Biochemist: The target is a four helix bundle protein from Bacteroidales, with this sequence: MANGAATAGAYKSVYRLIQQMVGLSDNVPVKYRRWLWEKTLDAATDLIALIVYAWDEQNVAHKVVYIDRALTKFTVLNTYMRLCNEARVLPLQKQTSLSELMADISGQLGSWRKATAERAKKGV

The starting minibinder is: GLNEVVDELIEFMRDTLTPEDLEWLREELHEAMKEVDPNDKEKAYDIMARDSFAIMYFTGSYSKEKFEEVKEFLREKLGV

Computed backbone of the complex, before any changes:
């Protein structure tokens, strides 16, 4: 756990995503705030929890399982983000950092999964 | 001016985004350019490129290759 530089990247990116989404909540129209936006935030907070579980897991094969669950939750999060975009929940200017963080998270989770899976093959 | 570059970007992306998404991007960028010094080409580029990325990413039309074409188009038109 302590030697996971790739892990720190994904955690940090999702943490920042949540911070930005919380800061944008007042910009979200009331009609979307309690359903669509809240569901999107819930997906992000579920994602960071799964990253923490993978981070704490000592068994490398089990760690891959938690990363796969995080990747699935990322897909759910991305689906909600697309719905938010389609519904014009936020001006596009307010979504630029969110899109950039989403792309970063996707790459970071993929790299982490790959490195962890290779460790599991080598028995480390 | 900057709005003319926005309109050219919209035409450049006509086959990448739906008409509804193109109109939204145009409206958003015209509004954003009101806050940009027309001589600040770097800021105009940054805003146009980032908005293009966001709408391409969240509509599922993003590819690395297409976004590089968008960035090159913007660099040429803005002189950056």
């Amino acid at each position: 756990m302590a030697n996971g530089a790739a892990t720190a990247g994904a955690y940090k990116s999702v943490y920042r995503l949540i911070q930005q989404m919380v800061g944008l909540s007042d910009n979200v129209p009331v009609k979307y705030r309690r359903w669509l936006w809240e569901k999107t935030l819930d997906a992000a907070t579920d994602l960071i929890a799964l990253i923490v579980y993978a981070w704490d897991e000592q068994n490398v094969a089990h760690k891959v399982v938690y990363i796969d669950r995080a990747l699935t939750k990322f897909t759910v999060l991305n689906t909600y983000m697309r719905l938010c975009n389609e519904a014009r929940v936020l001006p596009l200017q307010k979504q630029t950092s969110l899109s950039e963080l989403m792309a970063d998270i996707s790459g970071q989770l993929g790299s982490w999964r790959k490195a962890t899976a290779e460790r599991a093959k080598k028995g480390v | 001016g900057l709005n003319e570059v926005v309109d050219e970007l919209i035409e450049f992306m006509r086959d990448t985004l739906t008409p509804e998404d193109l109109e939204w991007l145009r409206e958003e960028l015209h509004e954003a350019m009101k806050e940009v010094d027309p001589n600040d080409k770097e800021k105009a580029y940054d805003i146009m490129a980032r908005d293009s990325f966001a709408i391409m990413y969240f509509t599922g039309s993003y590819s690395k290759e297409k976004f590089e074409e968008v960035k090159e188009f913007l660099r040429e038109k803005l002189g950056v």

Structural biologist: Every structure and binding outcome here comes from computation, not from measurement.

Biochemist: How does the first candidate, I55S in the binder's third helix, fare?

Structural biologist: Predicted affinity falls sharply. I55 rests against the target's L92, and with serine there is no reliable model of the complex. A small polar side chain probably leaves that leucine without a hydrophobic partner.

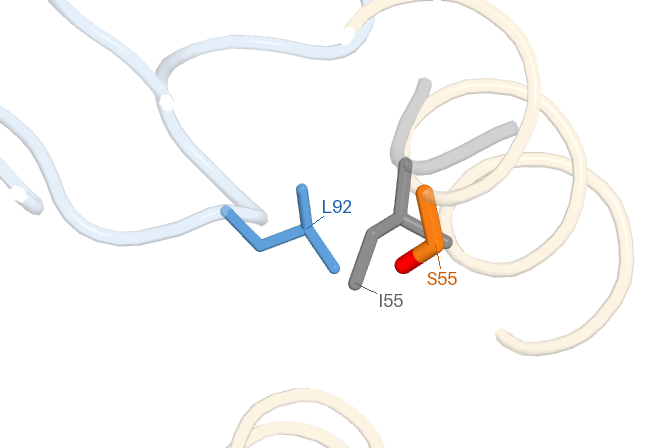
I55S is overlaid on the earlier pose near target L92, with the old side chain gray, the new one orange and target residues blue. Dashes in these pictures mark polar contacts in a single prediction; the discussion ignores those that don't recur across predictions.

Biochemist: What about A54L, one position earlier?

Structural biologist: It also brings a steep fall in predicted affinity. A54 lies against target T96, while the leucine variant cannot be placed with confidence. I infer that the space is too tight for much more than a methyl group.

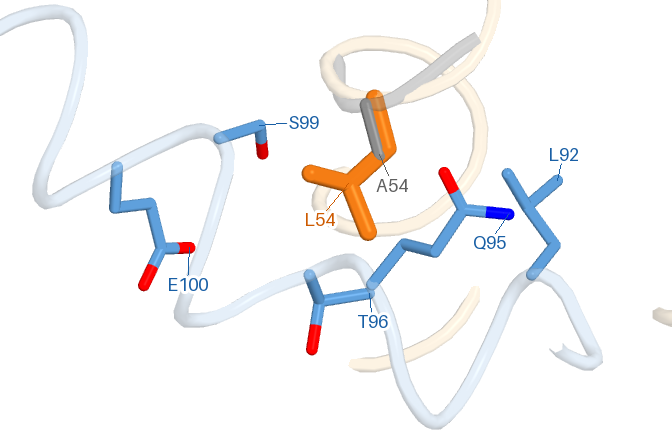
A54L is laid onto the earlier pose beside target Q95, T96 and S99.

Biochemist: And W24R, in the binder's second helix?

Structural biologist: Predicted affinity holds about level. Tryptophan lies across target N85, R88 and L92. Arginine still touches R88 and L92, and hydrogen bonds to N85 and to the target backbone at N85 and L90. But it brings positive charge close to R88, and binder D21 loses its salt bridge to that residue. Gains and costs may cancel, and the starting design remains the running best.

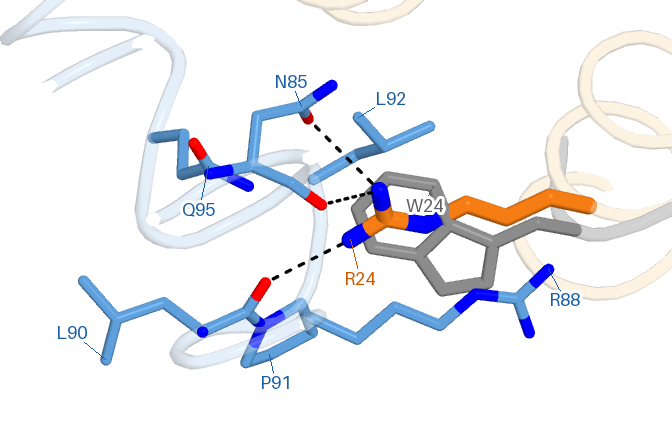
W24R is shown with target N85, R88, L90 and L92.

Biochemist: What does I55F do?

Structural biologist: Predicted affinity falls a long way. Isoleucine's contact with target L92 gives way to a complex too uncertain to interpret. Phenylalanine is hydrophobic too, so shape seems to matter here as well as greasiness.

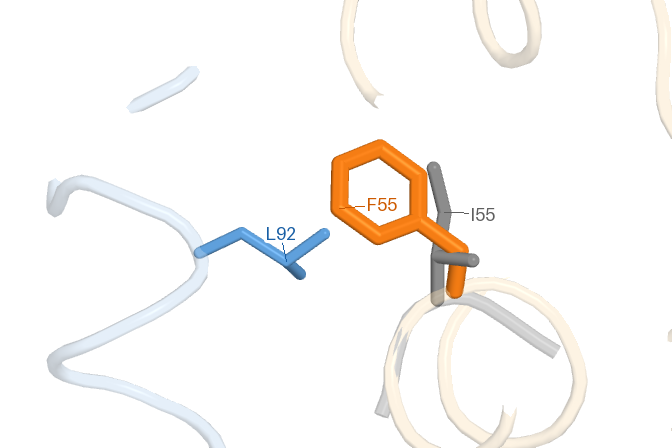
I55F is superimposed on the earlier pose next to target L92.

Biochemist: How about Y57T, further along the third helix?

Structural biologist: There is a large fall in predicted affinity. The tyrosine spans target S99, M102 and A103, and the threonine candidate has no dependable placement. Its short, branched side chain presumably cannot cover that stretch of helix.

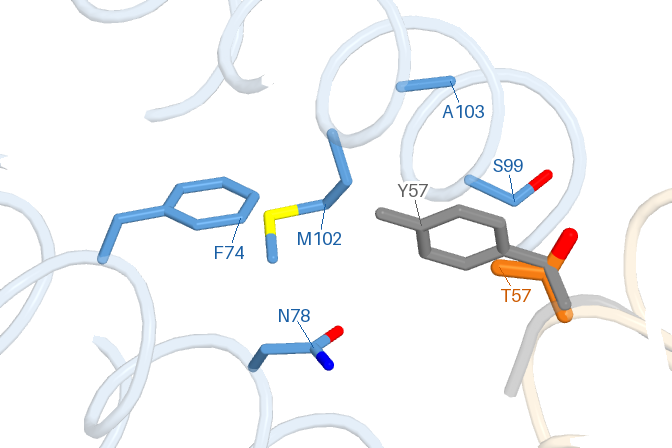
Y57T is overlaid on the earlier pose near target S99, M102 and A103.

Biochemist: What happens with A32V in the second helix?

Structural biologist: Predicted affinity rises. Alanine only grazes target Q93, whereas valine settles against it, so the added methyl groups probably close a small gap. This candidate becomes the running best, and A32V is carried forward.

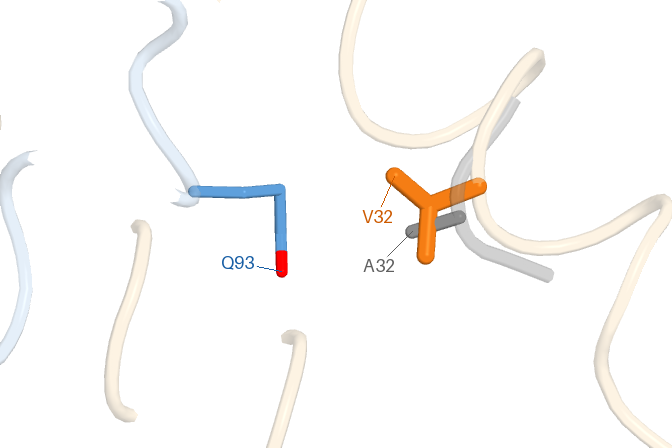
A32V is shown beside target Q93.

Biochemist: With V32 in place, what comes of I55S?

Structural biologist: Again predicted affinity falls steeply. The mutation removes the isoleucine that meets target L92, and no trustworthy arrangement emerges. The valine apparently cannot make up for that loss.

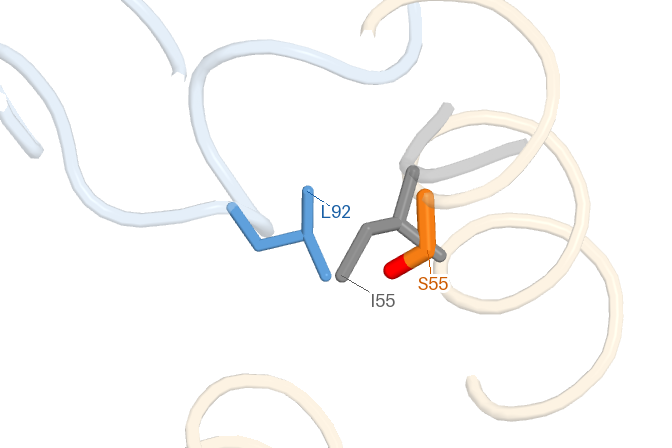
I55S is laid onto the earlier pose beside target L92.

Biochemist: And D21E, in the second helix?

Structural biologist: Predicted affinity falls. Aspartate forms a salt bridge with target R88, but glutamate keeps no lasting contact with the target. Binder R50 gains a hydrogen bond to target T96, which does not offset the change. Since the charge is the same, the extra methylene probably positions the carboxylate less well.

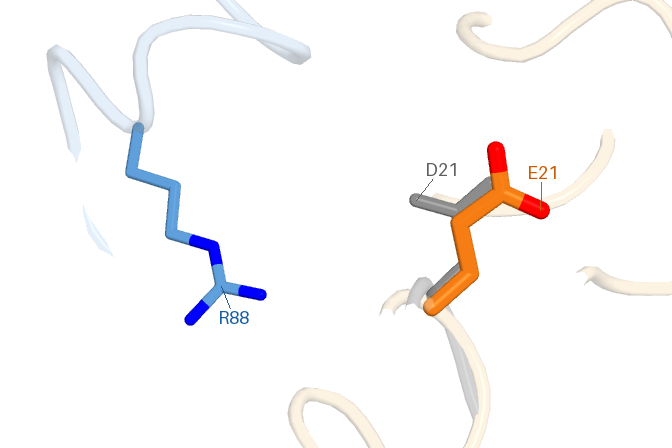
D21E appears with target R88.

Biochemist: Where does Y57V leave things?

Structural biologist: Predicted affinity falls far below that of the running best. The ring that covers target S99, M102 and A103 is gone, and the binder's placement becomes uncertain. Polar threonine and nonpolar valine both do poorly, which suggests that the missing property is tyrosine's reach or broad surface.

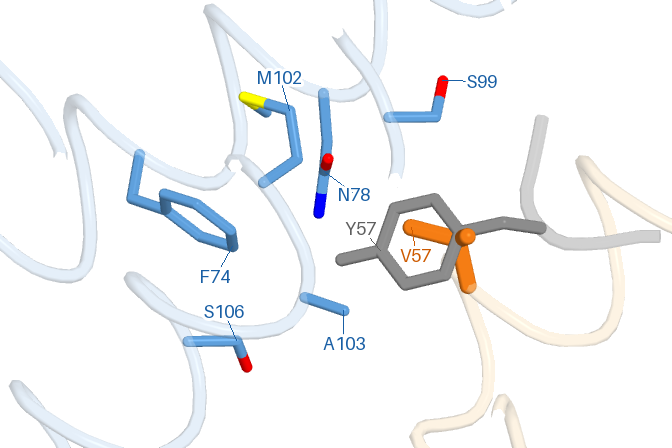
Y57V is shown near target S99, M102 and A103.

Biochemist: What about F53N, a helical turn earlier?

Structural biologist: That mutation makes predicted affinity fall heavily. F53 lies over target S99, E100 and A103, while the asparagine variant yields no convincing complex. A ring can cover the carbon atoms even of polar residues, which a small amide probably does poorly.

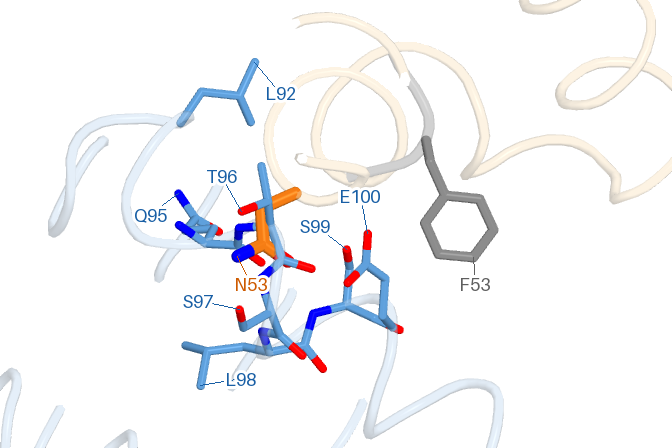
F53N is superimposed on the earlier pose near target T96, S99 and E100.

Biochemist: How does W24Q compare with the running best?

Structural biologist: Its predicted affinity falls. Here tryptophan contacts target N85, R88, P91 and L92, and glutamine retains only R88. Binder D21 loses its salt bridge and binder F58 loses target M102, though binder Y57 picks up target N78. Arginine, which is tolerated in the starting design, still reaches N85 and L92, so spanning that patch may matter more than being aromatic.

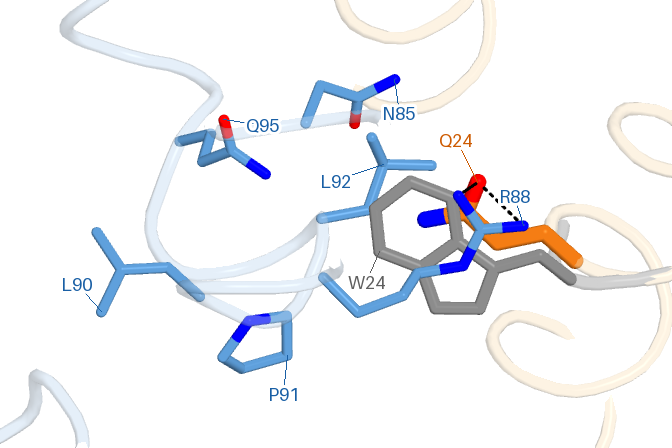
W24Q is drawn with target N85, R88, P91 and L92.

Biochemist: What is the effect of I47T in the third helix?

Structural biologist: Predicted affinity is essentially unchanged. Both side chains merely brush target Q93, so the added polarity probably has little to disturb. The running best keeps isoleucine.

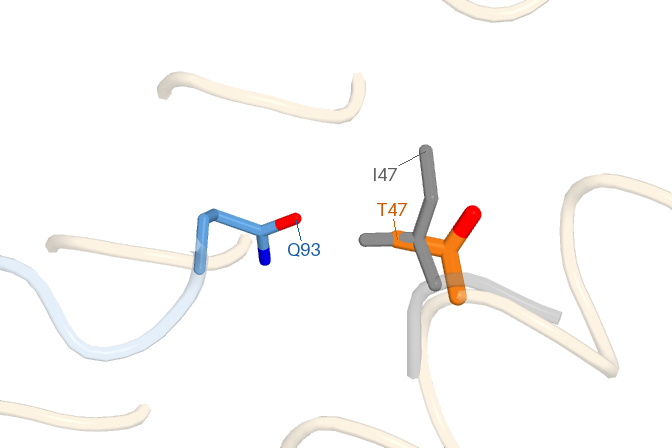
I47T is shown near target Q93.

Biochemist: And D51M, in the same helix?

Structural biologist: Predicted affinity rises sharply. Aspartate touches target L92 and hydrogen bonds to Q93. Methionine gives up that bond but fits against L92, Q93 and T96, while binder E28 loses contact with target P91. A flexible, nonpolar chain probably suits this spot better than a charge that is costly to strip of water. D51M joins A32V in the running best.

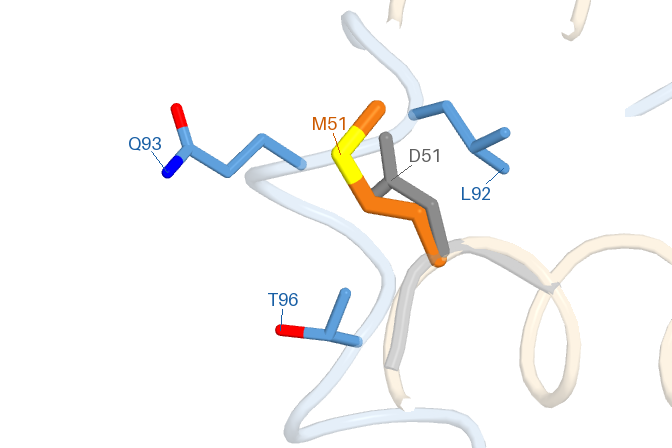
D51M appears among target L92, Q93 and T96.

Biochemist: What does F53N do on that background?

Structural biologist: The fall in predicted affinity is again large. This time the contacts can be read: asparagine only skims target S99 and E100, and phenylalanine's contact with A103 is gone. That supports the idea that the ring's coverage is what counts.

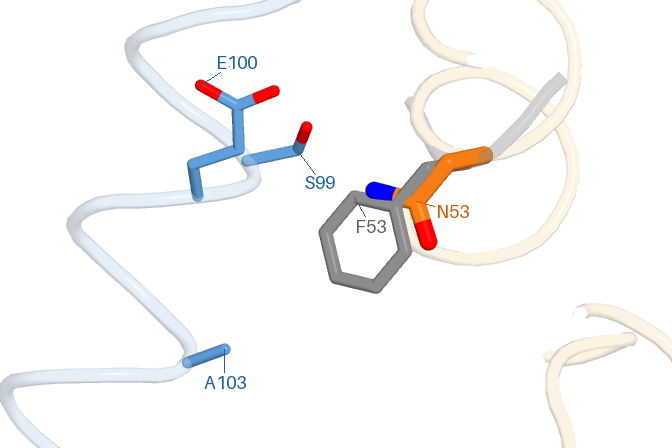
F53N is shown with target S99, E100 and A103.

Biochemist: How about L25A in the second helix?

Structural biologist: Predicted affinity hardly moves. Leucine and alanine each make only glancing contact with target L92, so the larger side chain seems to add little at the interface. The mutation is not kept.

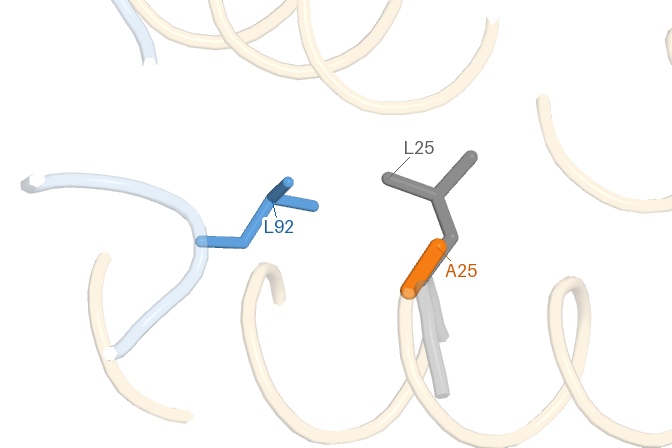
L25A is drawn beside target L92.

Biochemist: And I55F, now alongside V32 and M51?

Structural biologist: Predicted affinity falls, though less drastically than in the starting design. Phenylalanine sits against target L92 just as isoleucine does, so the contacts alone don't explain the loss. The rigid ring may simply fit less comfortably.

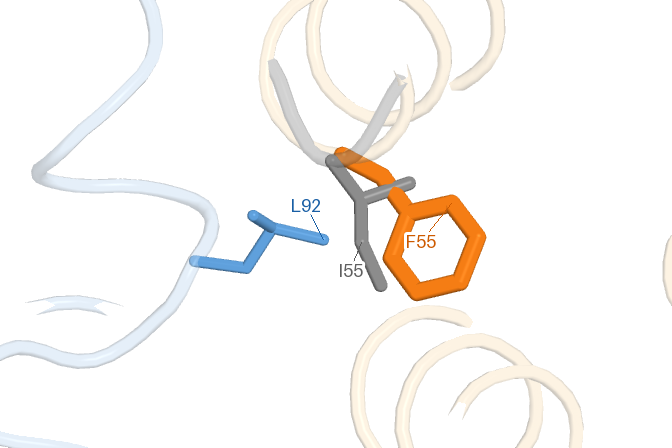
I55F appears next to target L92.

Biochemist: What comes of L25M?

Structural biologist: Predicted affinity stays about the same. Methionine, like leucine, scarcely reaches target L92. Together with the alanine result, that suggests a tolerant position at the edge of the interface. The running best retains L25.

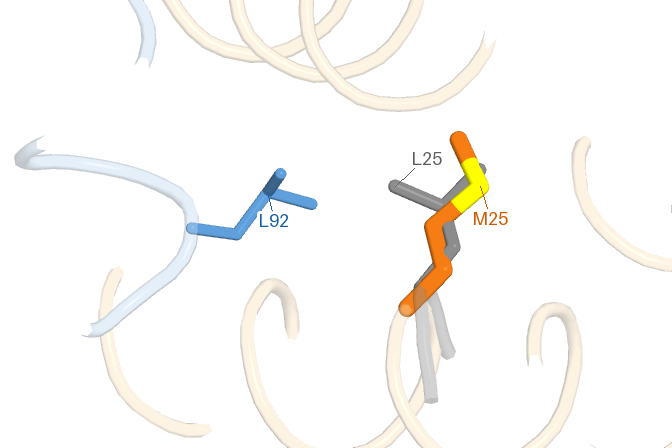
L25M is shown near target L92.

Biochemist: How does E20K, also in the second helix, turn out?

Structural biologist: There is no real change in predicted affinity. Binder E20 forms a salt bridge with target R88 in the starting design, but in the running best it only brushes that residue, as does lysine. Such a loose contact may be why reversing the charge matters so little. E20 stays.

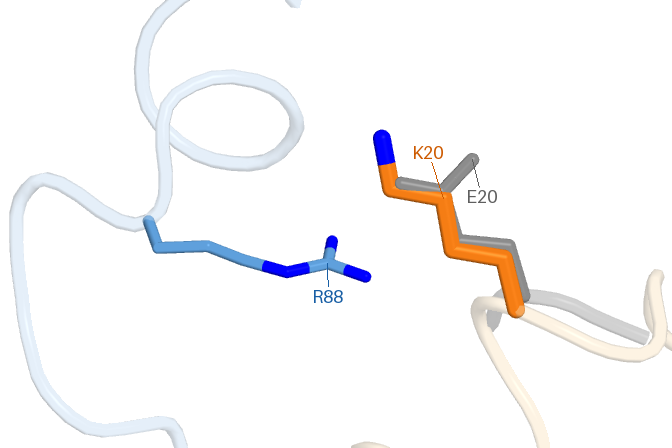
E20K is drawn with target R88.

Biochemist: What about V32H?

Structural biologist: With histidine, predicted affinity falls. Both side chains lean on target Q93, and binder E28 even regains target P91, so the contacts offer no clear reason. Given that alanine also trails valine, a medium-sized nonpolar group may fit best.

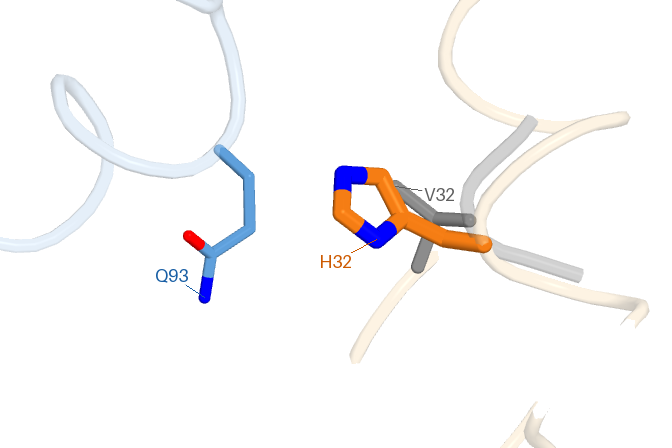
V32H is shown beside target Q93.

Biochemist: Which design comes out best overall?

Structural biologist: The one carrying A32V and D51M, whose predicted affinity is far above the start and whose interface is modelled with confidence. Its sequence is: GLNEVVDELIEFMRDTLTPEDLEWLREELHEVMKEVDPNDKEKAYDIMARMSFAIMYFTGSYSKEKFEEVKEFLREKLGV

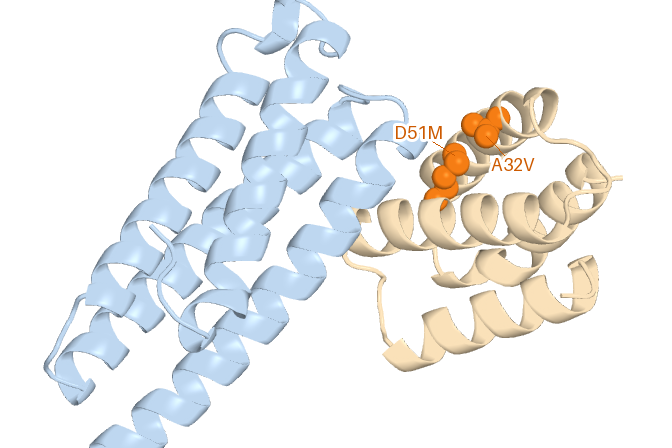
The whole final complex is shown with the target pale blue, the binder pale orange and the side chains changed by A32V and D51M as orange spheres.

Biochemist: So what does this target want from a binder?

Structural biologist: The predictions favor a closely fitted, largely nonpolar face on the binder's third helix. They prefer methionine to aspartate at 51, against target L92, Q93 and T96. They also favor a small alanine at 54, isoleucine at 55 against target L92, and aromatic rings at 53 and 57 over the target helix from S99 to A103. Binder F58 lies against a patch including target M81, L98 and M102, and binder R50 forms a salt bridge with target E100, but no mutation tests either.

On the binder's second helix, the predictions favor valine at 32 against target Q93 and aspartate at 21 paired with target R88. Position 24 appears to need a side chain that reaches both N85 and L92 on the target, as tryptophan and arginine do. Binder positions 20, 25 and 47 tolerate the mutations tried.

Biochemist: And what should a designer avoid?

Structural biologist: The largest predicted losses come from replacing the binder's rings at 53 or 57 with short side chains, putting leucine at 54, or swapping I55 for serine or phenylalanine. Glutamate at 21, glutamine at 24 and histidine at 32 are also disfavored. Matching charge or hydrophobicity alone is not enough: the predictions favor side chains whose length and shape suit their patch of the target.